# Mutations in a nanobody designed against acylphosphatase

The target is acylphosphatase from an Acidobacteriota bacterium: MPREQRHIHIHGKVQGVGYRFFATRVARRLGLKGFIQNNRDGSVEATVEGEKSAIDEWIEELKEGPRYAEVTKIDQESKDFSGKLGDFDVKF

The starting nanobody, numbered sequentially rather than by an antibody scheme, is: QLQLVESGGGLVQAGGSMRLSCAASGTIIDYLMGWHRQAPGKQRELVAKIEGSSTTYDDSVKGRFTISRDNTKNTVYLQMNSLKVEDTAVYYCAAIELLTGDNDYWGQGTQVTVSS

The predicted pose of the binder on its target:
Amino acid sequence: MPREQRHIHIHGKVQGVGYRFFATRVARRLGLKGFIQNNRDGSVEATVEGEKSAIDEWIEELKEGPRYAEVTKIDQESKDFSGKLGDFDVKF
Amino acid sequence: QLQLVESGGGLVQAGGSMRLSCAASGTIIDYLMGWHRQAPGKQRELVAKIEGSSTTYDDSVKGRFTISRDNTKNTVYLQMNSLKVEDTAVYYCAAIELLTGDNDYWGQGTQVTVSS
Repeated sequence: MPREQRHIHIHGKVQGVGYRFFATRVARRLGLKGFIQNNRDGSVEATVEGEKSAIDEWIEELKEGPRYAEVTKIDQESKDFSGKLGDFDVKF
Repeated sequence: QLQLVESGGGLVQAGGSMRLSCAASGTIIDYLMGWHRQAPGKQRELVAKIEGSSTTYDDSVKGRFTISRDNTKNTVYLQMNSLKVEDTAVYYCAAIELLTGDNDYWGQGTQVTVSS
């Protein structure tokens, strides 16, 4: 059961559509740790930790997103599991 | 556009208490509300947040600070007790629209200075 940290950048029409709250609900259902925030350039950025398979499933849900979201690209970068992230939450 | 105005800051002696207020220009019931602070030379950090009746606090303020809200007055409060010099910062009110929004709104900040 490999665990990792993953950094992601989500592009498209992804702010102002409830994207962070959608992503948070899915992450909590999947037992993932981390946070998600809006960037000033209109993209959404997240850091997530947990089992690789759960992270992969979370990202598949994020490609669809909530109603009215239009995801055009998700960039991903894997890092070593830290064990230091808290319960997944929205960051201001 | 939701506007947020902080008040209640000032100079206080260590060990003292202070209450900050954040007045919103509209209804806040559907918002995640929070207080952040930024000390000189440091990054802005979350102090406390409230969503409905659910509250979350930074470990450095647990047991000393209390966030609360009055939806009829569209106001959020931060009661700060047992103040320490390290609590000195500019305190900002912030809001995130729940559900269909998720835009961030920030106040201009209020200075809190704790003297020893």

All structures and binding effects described here, however plausible, are computed predictions rather than measurements.

## Candidate 1: N103P

In the N103P variant, predicted recognition of the target is intact. Asn103, in the binder's CDR3 loop, only grazes target Gly16 and Arg20, and proline makes no lasting contact. Neighbouring backbone hydrogen bonds rearrange without net benefit, so the starting design remains the current lead.

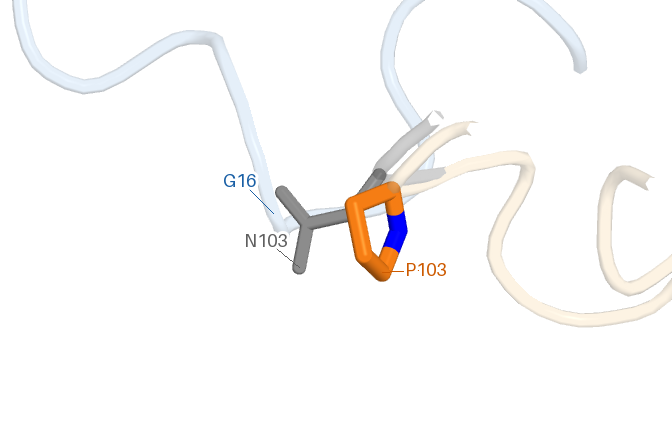
N103P beside target Gly16, with the old side chain in gray, the new one in orange and the target in blue. Only one of the repeated predictions is pictured each time, with dashes for its possible hydrogen bonds; a bond that most other predictions lack is treated as absent in the text.

## Candidate 2: A95S and L98N

The A95S and L98N variant is predicted to bind more weakly than the current lead. In CDR3, Ala95 brushes target Phe92 and Leu98 rests against target Phe21. The variant cannot be placed reliably on the target and is dropped. Polar side chains may suit these aromatic neighbours poorly, although neither mutation is tested alone.

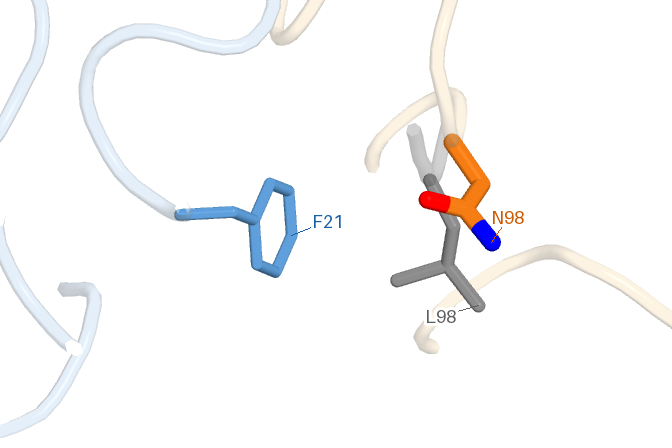
L98N near target Phe21, with the variant laid onto the earlier design's pose.

## Candidate 3: G101Y

G101Y leaves the binder's modelled hold on the target as it was. Gly101 of CDR3 lightly touches the target loop of Gly16, Val17 and Gly18, whereas Tyr101 forms backbone-to-backbone hydrogen bonds with the first two. These bonds do not involve the ring and bring no evident advantage, and the mutation is not kept.

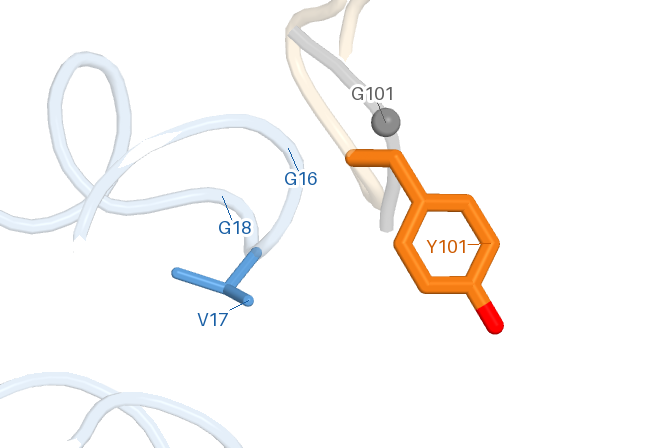
G101Y beside target Gly16, Val17 and Gly18.

## Candidate 4: G34L and T100N

The predicted outcome of G34L with T100N is a loss of engagement with the target. Gly34 in CDR1 just reaches target Phe92, while Thr100 in CDR3 skims target Gly16 to Gly18. No dependable complex emerges, and the pair is discarded. Leucine might crowd the space that receives Phe92, but its effect cannot be separated from that of T100N.

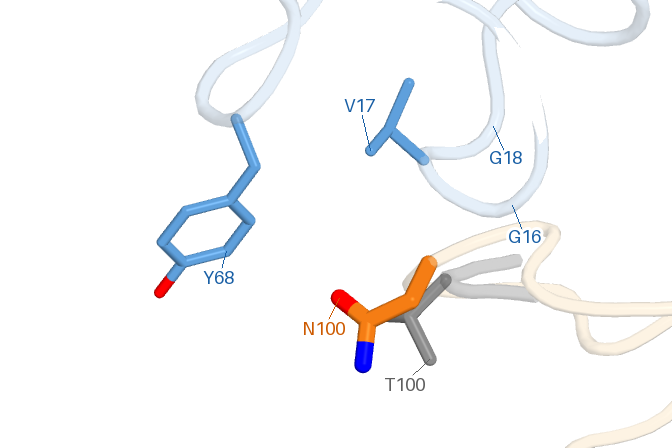
T100N with target Gly16, Val17, Gly18 and Tyr68.

## Candidate 5: L99Y and T100R

Against the current lead, L99Y with T100R gives stronger predicted binding. In CDR3, Leu99 has no stable partner, whereas Tyr99 lightly meets target Gly18 and Phe21. Arg100 replaces the glancing contacts of threonine with a backbone-to-backbone hydrogen bond to target Gly18. Further along, binder Asp104 now packs against target Asn38 and hydrogen bonds to it.

The gain may therefore reflect a better seated loop, since the added positive charge finds no salt-bridge partner. Both mutations enter the current lead.

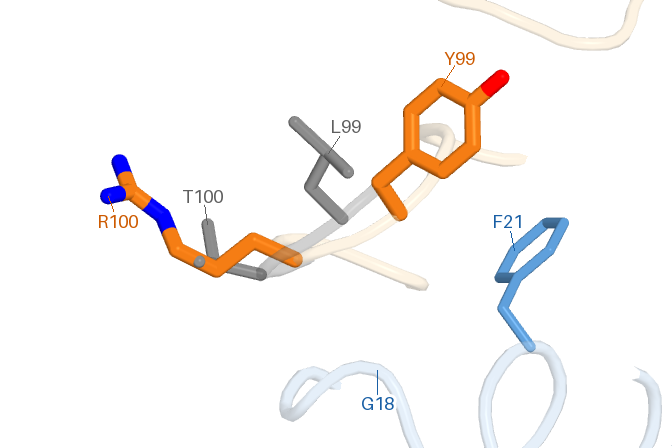
L99Y and T100R beside target Gly18 and Phe21.

## Candidate 6: D102T

In the D102T variant, predicted recognition is far poorer. Asp102 of CDR3 forms a salt bridge with target Arg20, hydrogen bonds to the backbone of target Tyr19 and Arg20, and packs where the target's loop enters a helix. Such a junction typically exposes backbone NH groups that welcome an anion. Threonine is neutral and branches close to the main chain, which plausibly explains why no credible bound arrangement remains. Aspartate stays.

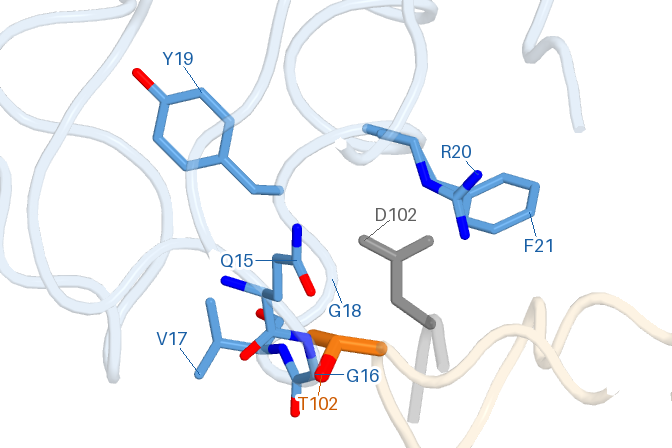
D102T superimposed on the earlier design's pose, with target Gln15 through Phe21.

## Candidate 7: I96V

The I96V variant is expected to bind much more weakly than the current lead. Ile96 of CDR3 lies against target Arg20, Phe21 and Phe92, linking the helix to the target's last residue. Valine is only one carbon smaller, yet the binder's position becomes uncertain. Hydrophobicity alone is apparently insufficient, and the full reach of isoleucine seems necessary to fill this space. Ile96 is retained.

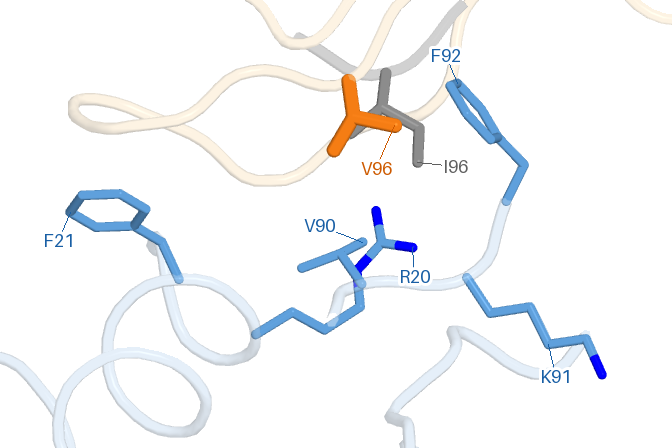
I96V among target Arg20, Phe21, Val90, Lys91 and Phe92.

## Candidate 8: G101V and D102H

G101V with D102H leaves the predicted hold far looser. Binder Gly101 has only faint contacts to lose, but Asp102 supplies a salt bridge to target Arg20 and hydrogen bonds to the target backbone. The variant has no well-defined binding mode and is rejected. A bulky, mostly neutral histidine is probably a poor substitute for the carboxylate, consistent with D102T, though valine may contribute too.

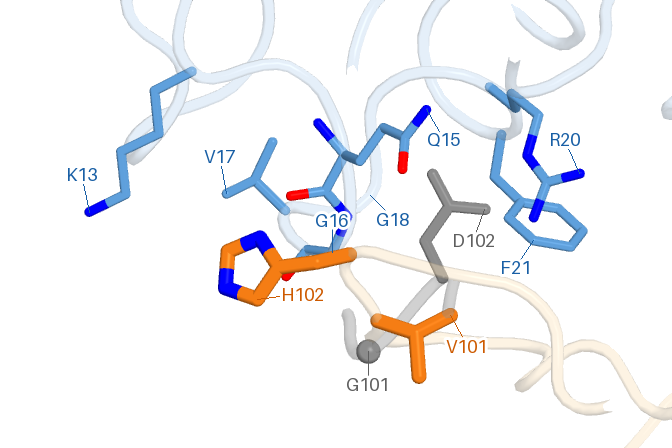
G101V and D102H overlaid on the earlier design's pose, with target Lys13, Gln15 to Gly18, Arg20 and Phe21.

## Candidate 9: N103P

Made on the current lead, N103P brings a predicted loss of engagement. Binder Asn103 still only grazes target Gly16 and Arg20, so its contacts do not explain why the variant cannot be positioned with confidence. The same mutation is neutral in the starting design, suggesting that a loop carrying Tyr99 and Arg100 is less tolerant of proline here. It is again left out.

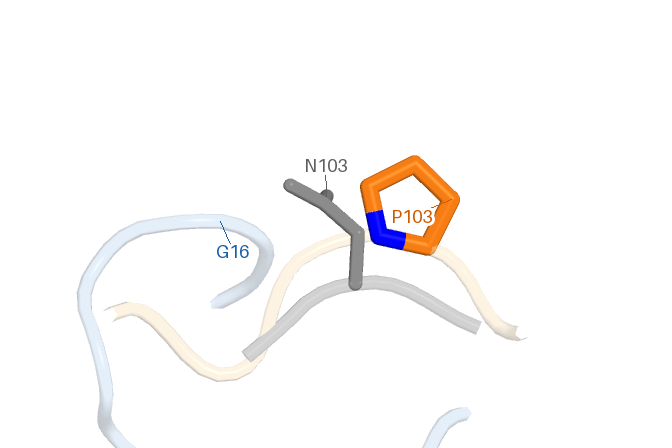
N103P next to target Gly16.

## Candidate 10: Y99N and D104L

Compared with the current lead, Y99N with D104L is far weaker in computed binding. Binder Tyr99 touches target Gly18 and Phe21 only lightly, while Asp104 of CDR3 makes a salt bridge with target Arg20 and a hydrogen bond with target Asn38. A leucine side chain can make neither, and no reliable complex is obtained. Losing the carboxylate is the likelier cause, although the pairing leaves this unproven. Neither mutation is kept.

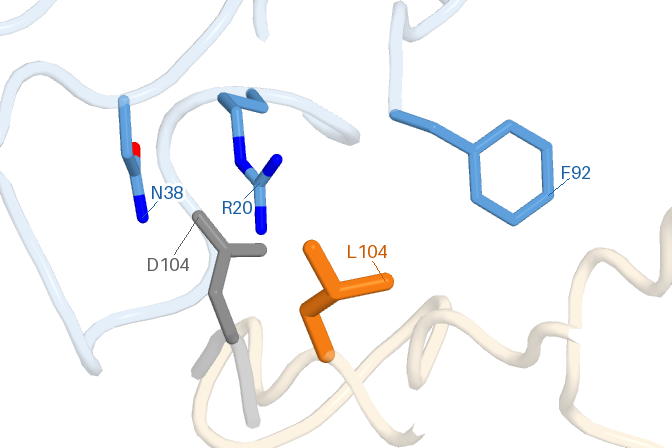
D104L with target Arg20, Asn38 and Phe92.

## Candidate 11: G101F

In the G101F variant, predicted recognition is better. Binder Phe101, much like the glycine before it, only brushes target Gly16 and Gly18. The main change is next door, where binder Asp102 gains hydrogen bonds to the backbone of target Gly16, Val17 and Gly18, while some packing by binder Asp102 and Asp104 is lost.

Replacing a flexible glycine may help settle the carboxylate into the target loop. An aromatic ring is no guarantee, however, since G101Y is neutral in the starting design. G101F joins the current lead.

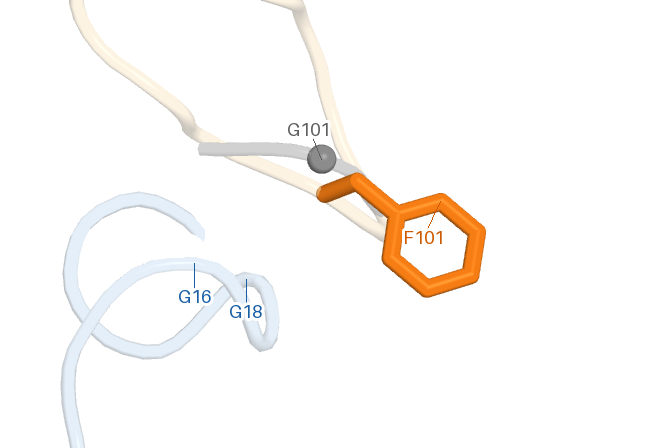
G101F beside target Gly16 and Gly18.

## Candidate 12: Y99D and R100N

The Y99D and R100N variant is expected to show weaker binding than the current lead. Binder Asn100 preserves the backbone hydrogen bond to target Gly18, but Asp99 loses the light contact of tyrosine with target Phe21. Loss of the ring may matter, as may the extra negative charge in an already acidic loop. The contacts change too little to decide, and the pair is set aside.

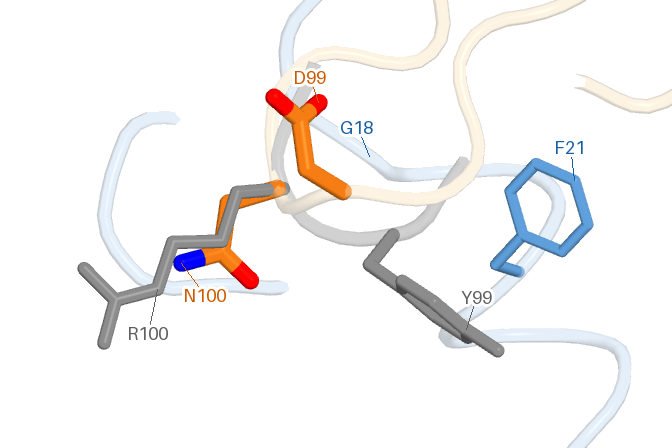
Y99D and R100N near target Gly18 and Phe21.

## Candidate 13: E97G and D102L

E97G with D102L leaves the modelled hold much looser. Glu97 of CDR3 scarcely reaches target Phe21, whereas binder Asp102 now hydrogen bonds to the target backbone from Gly16 through Arg20 and keeps its salt bridge. Leucine resembles aspartate in shape but offers none of that polar chemistry, and glycine may also slacken the loop. The variant finds no convincing placement and is discarded.

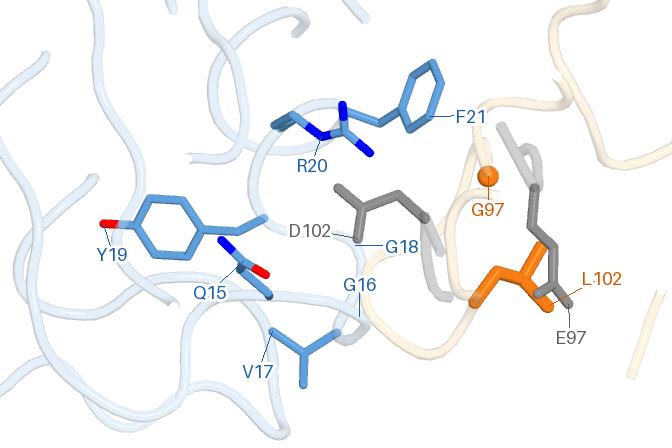
E97G and D102L mapped onto the earlier design's pose, with target Gln15 through Phe21.

## Candidate 14: N103T

The predicted outcome of N103T is a large loss of engagement. Binder residue 103 stays marginal, with asparagine grazing target Gly16 and threonine also grazing Arg20. However, binder Asp102 loses its hydrogen bonds to target Gly16, Val17 and Gly18, and binder Glu51 comes close to the like charge of target Asp89. The damage appears indirect, perhaps because a β-branched neighbour shifts the backbone that presents Asp102. Asn103 remains.

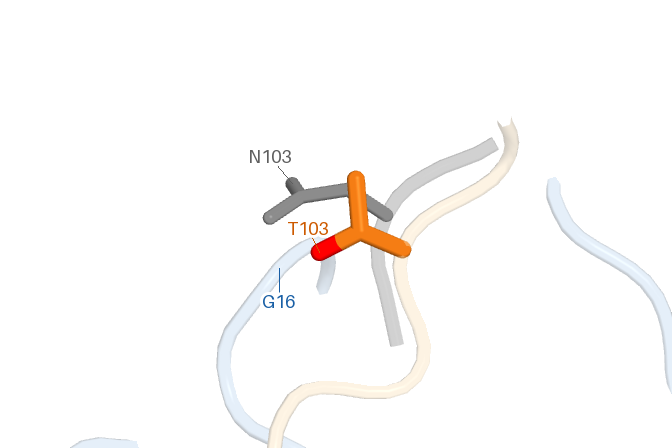
N103T beside target Gly16.

## Candidate 15: R100P

Relative to the current lead, R100P gives far weaker predicted binding. The backbone hydrogen bond from binder Arg100 to target Gly18 gives way to faint contacts with target Val17 and Gly18. Binder Ile96 and Leu98 no longer pack against target Phe21, nor binder Lys49 against target Phe92. A new hydrogen bond from binder Asp102 to the Phe21 backbone does not compensate. In this sequence, proline seems to draw the loop's hydrophobic residues out of position, and the current lead is unchanged.

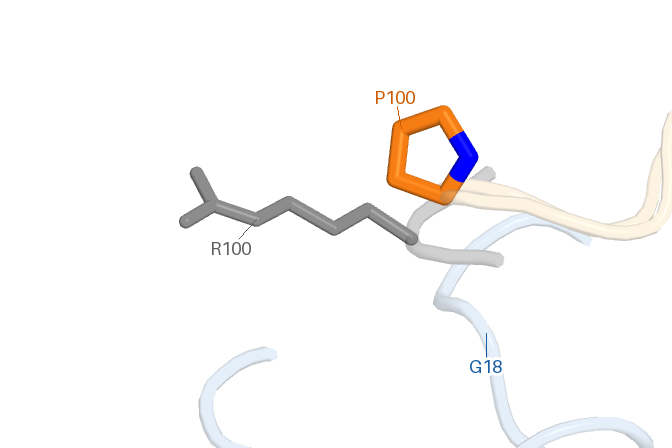
R100P next to target Gly18.

## Candidate 16: L98P and R100P

In the variant combining L98P and R100P, predicted recognition is better. Binder Pro98 touches target Phe21 more lightly than leucine does, but Pro100 now maintains the backbone hydrogen bond with target Gly18, and binder Tyr99 settles against that glycine. Proline has no backbone NH, so it must accept this bond through its carbonyl.

Because R100P alone is strongly unfavorable, L98P evidently changes how it is accommodated, possibly by letting the two rings fix a loop shape that fits the target. The effect of L98P alone is unknown. Both mutations pass into the current lead.

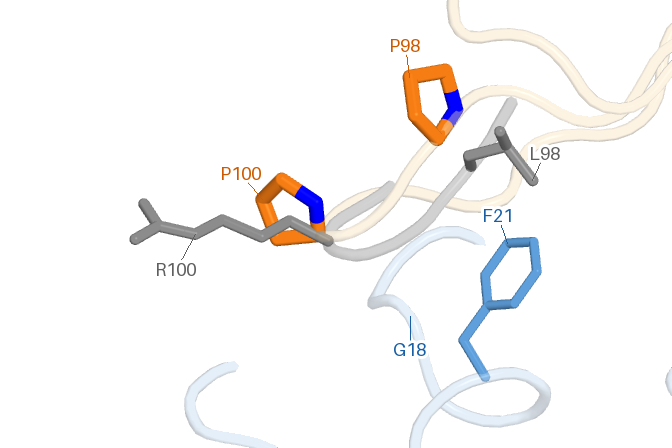
L98P and R100P beside target Gly18 and Phe21.

## Candidate 17: N103H

The N103H variant is expected to bind on par with the current lead. Binder His103 packs against target Gly16, which asparagine only grazes, but the added contact yields no clear gain and the mutation is not adopted. Like asparagine, histidine has no β-branch and keeps its backbone NH, which may explain why it is tolerated.

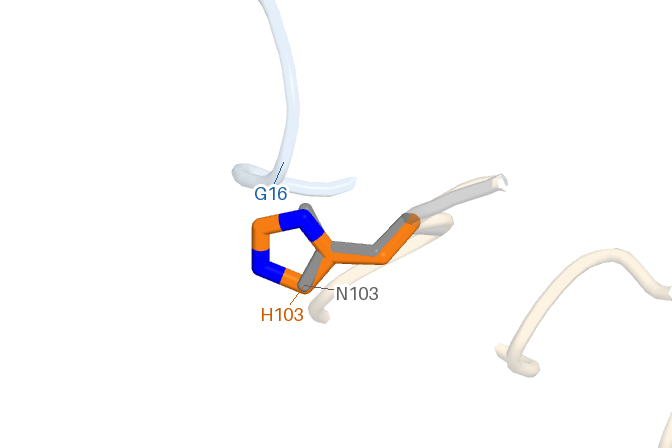
N103H beside target Gly16.

## The final design

The best design overall is candidate 16, which carries L98P, L99Y, T100P and G101F relative to the start: QLQLVESGGGLVQAGGSMRLSCAASGTIIDYLMGWHRQAPGKQRELVAKIEGSSTTYDDSVKGRFTISRDNTKNTVYLQMNSLKVEDTAVYYCAAIEPYPFDNDYWGQGTQVTVSS

Its predicted binding is far better than that of the starting nanobody, although confidence in the modelled interface is only moderate.

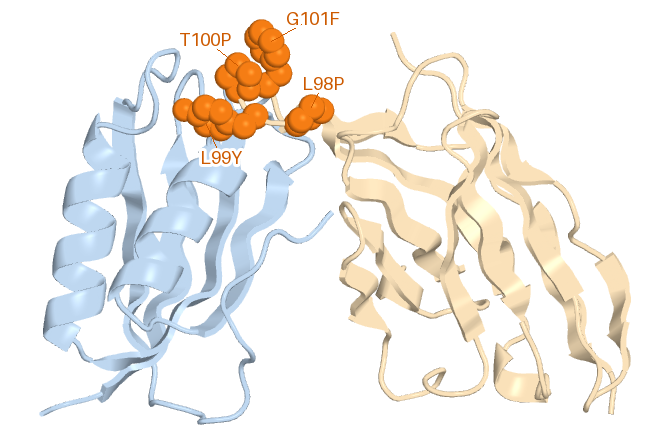
The final complex, with the target in pale blue, the binder in pale orange and the side chains that differ from the start as orange spheres.

## What the predictions favor

The predictions favor aspartate at binder position 102, where it meets the target backbone from Gly16 to Arg20 and pairs with the Arg20 side chain. Every candidate that replaces it fares far worse. A second aspartate at 104 engages target Arg20 and Asn38, though the evidence for it comes from a double mutation.

The hydrophobic part of the interface calls for isoleucine at binder position 96, spanning target Phe21 and Phe92. Binder Leu32, His36, Leu46, Ala94 and Trp106 surround Phe92, and binder Lys49 pairs with target Asp89, but these positions are untested.

The gains come from binder positions 98 to 101, where proline, tyrosine, proline and phenylalanine appear to shape CDR3 against target Gly18 and position Asp102. The predictions argue against removing either carboxylate, shortening Ile96, placing threonine or proline at 103 in the remodelled loop, or introducing Pro100 without Pro98.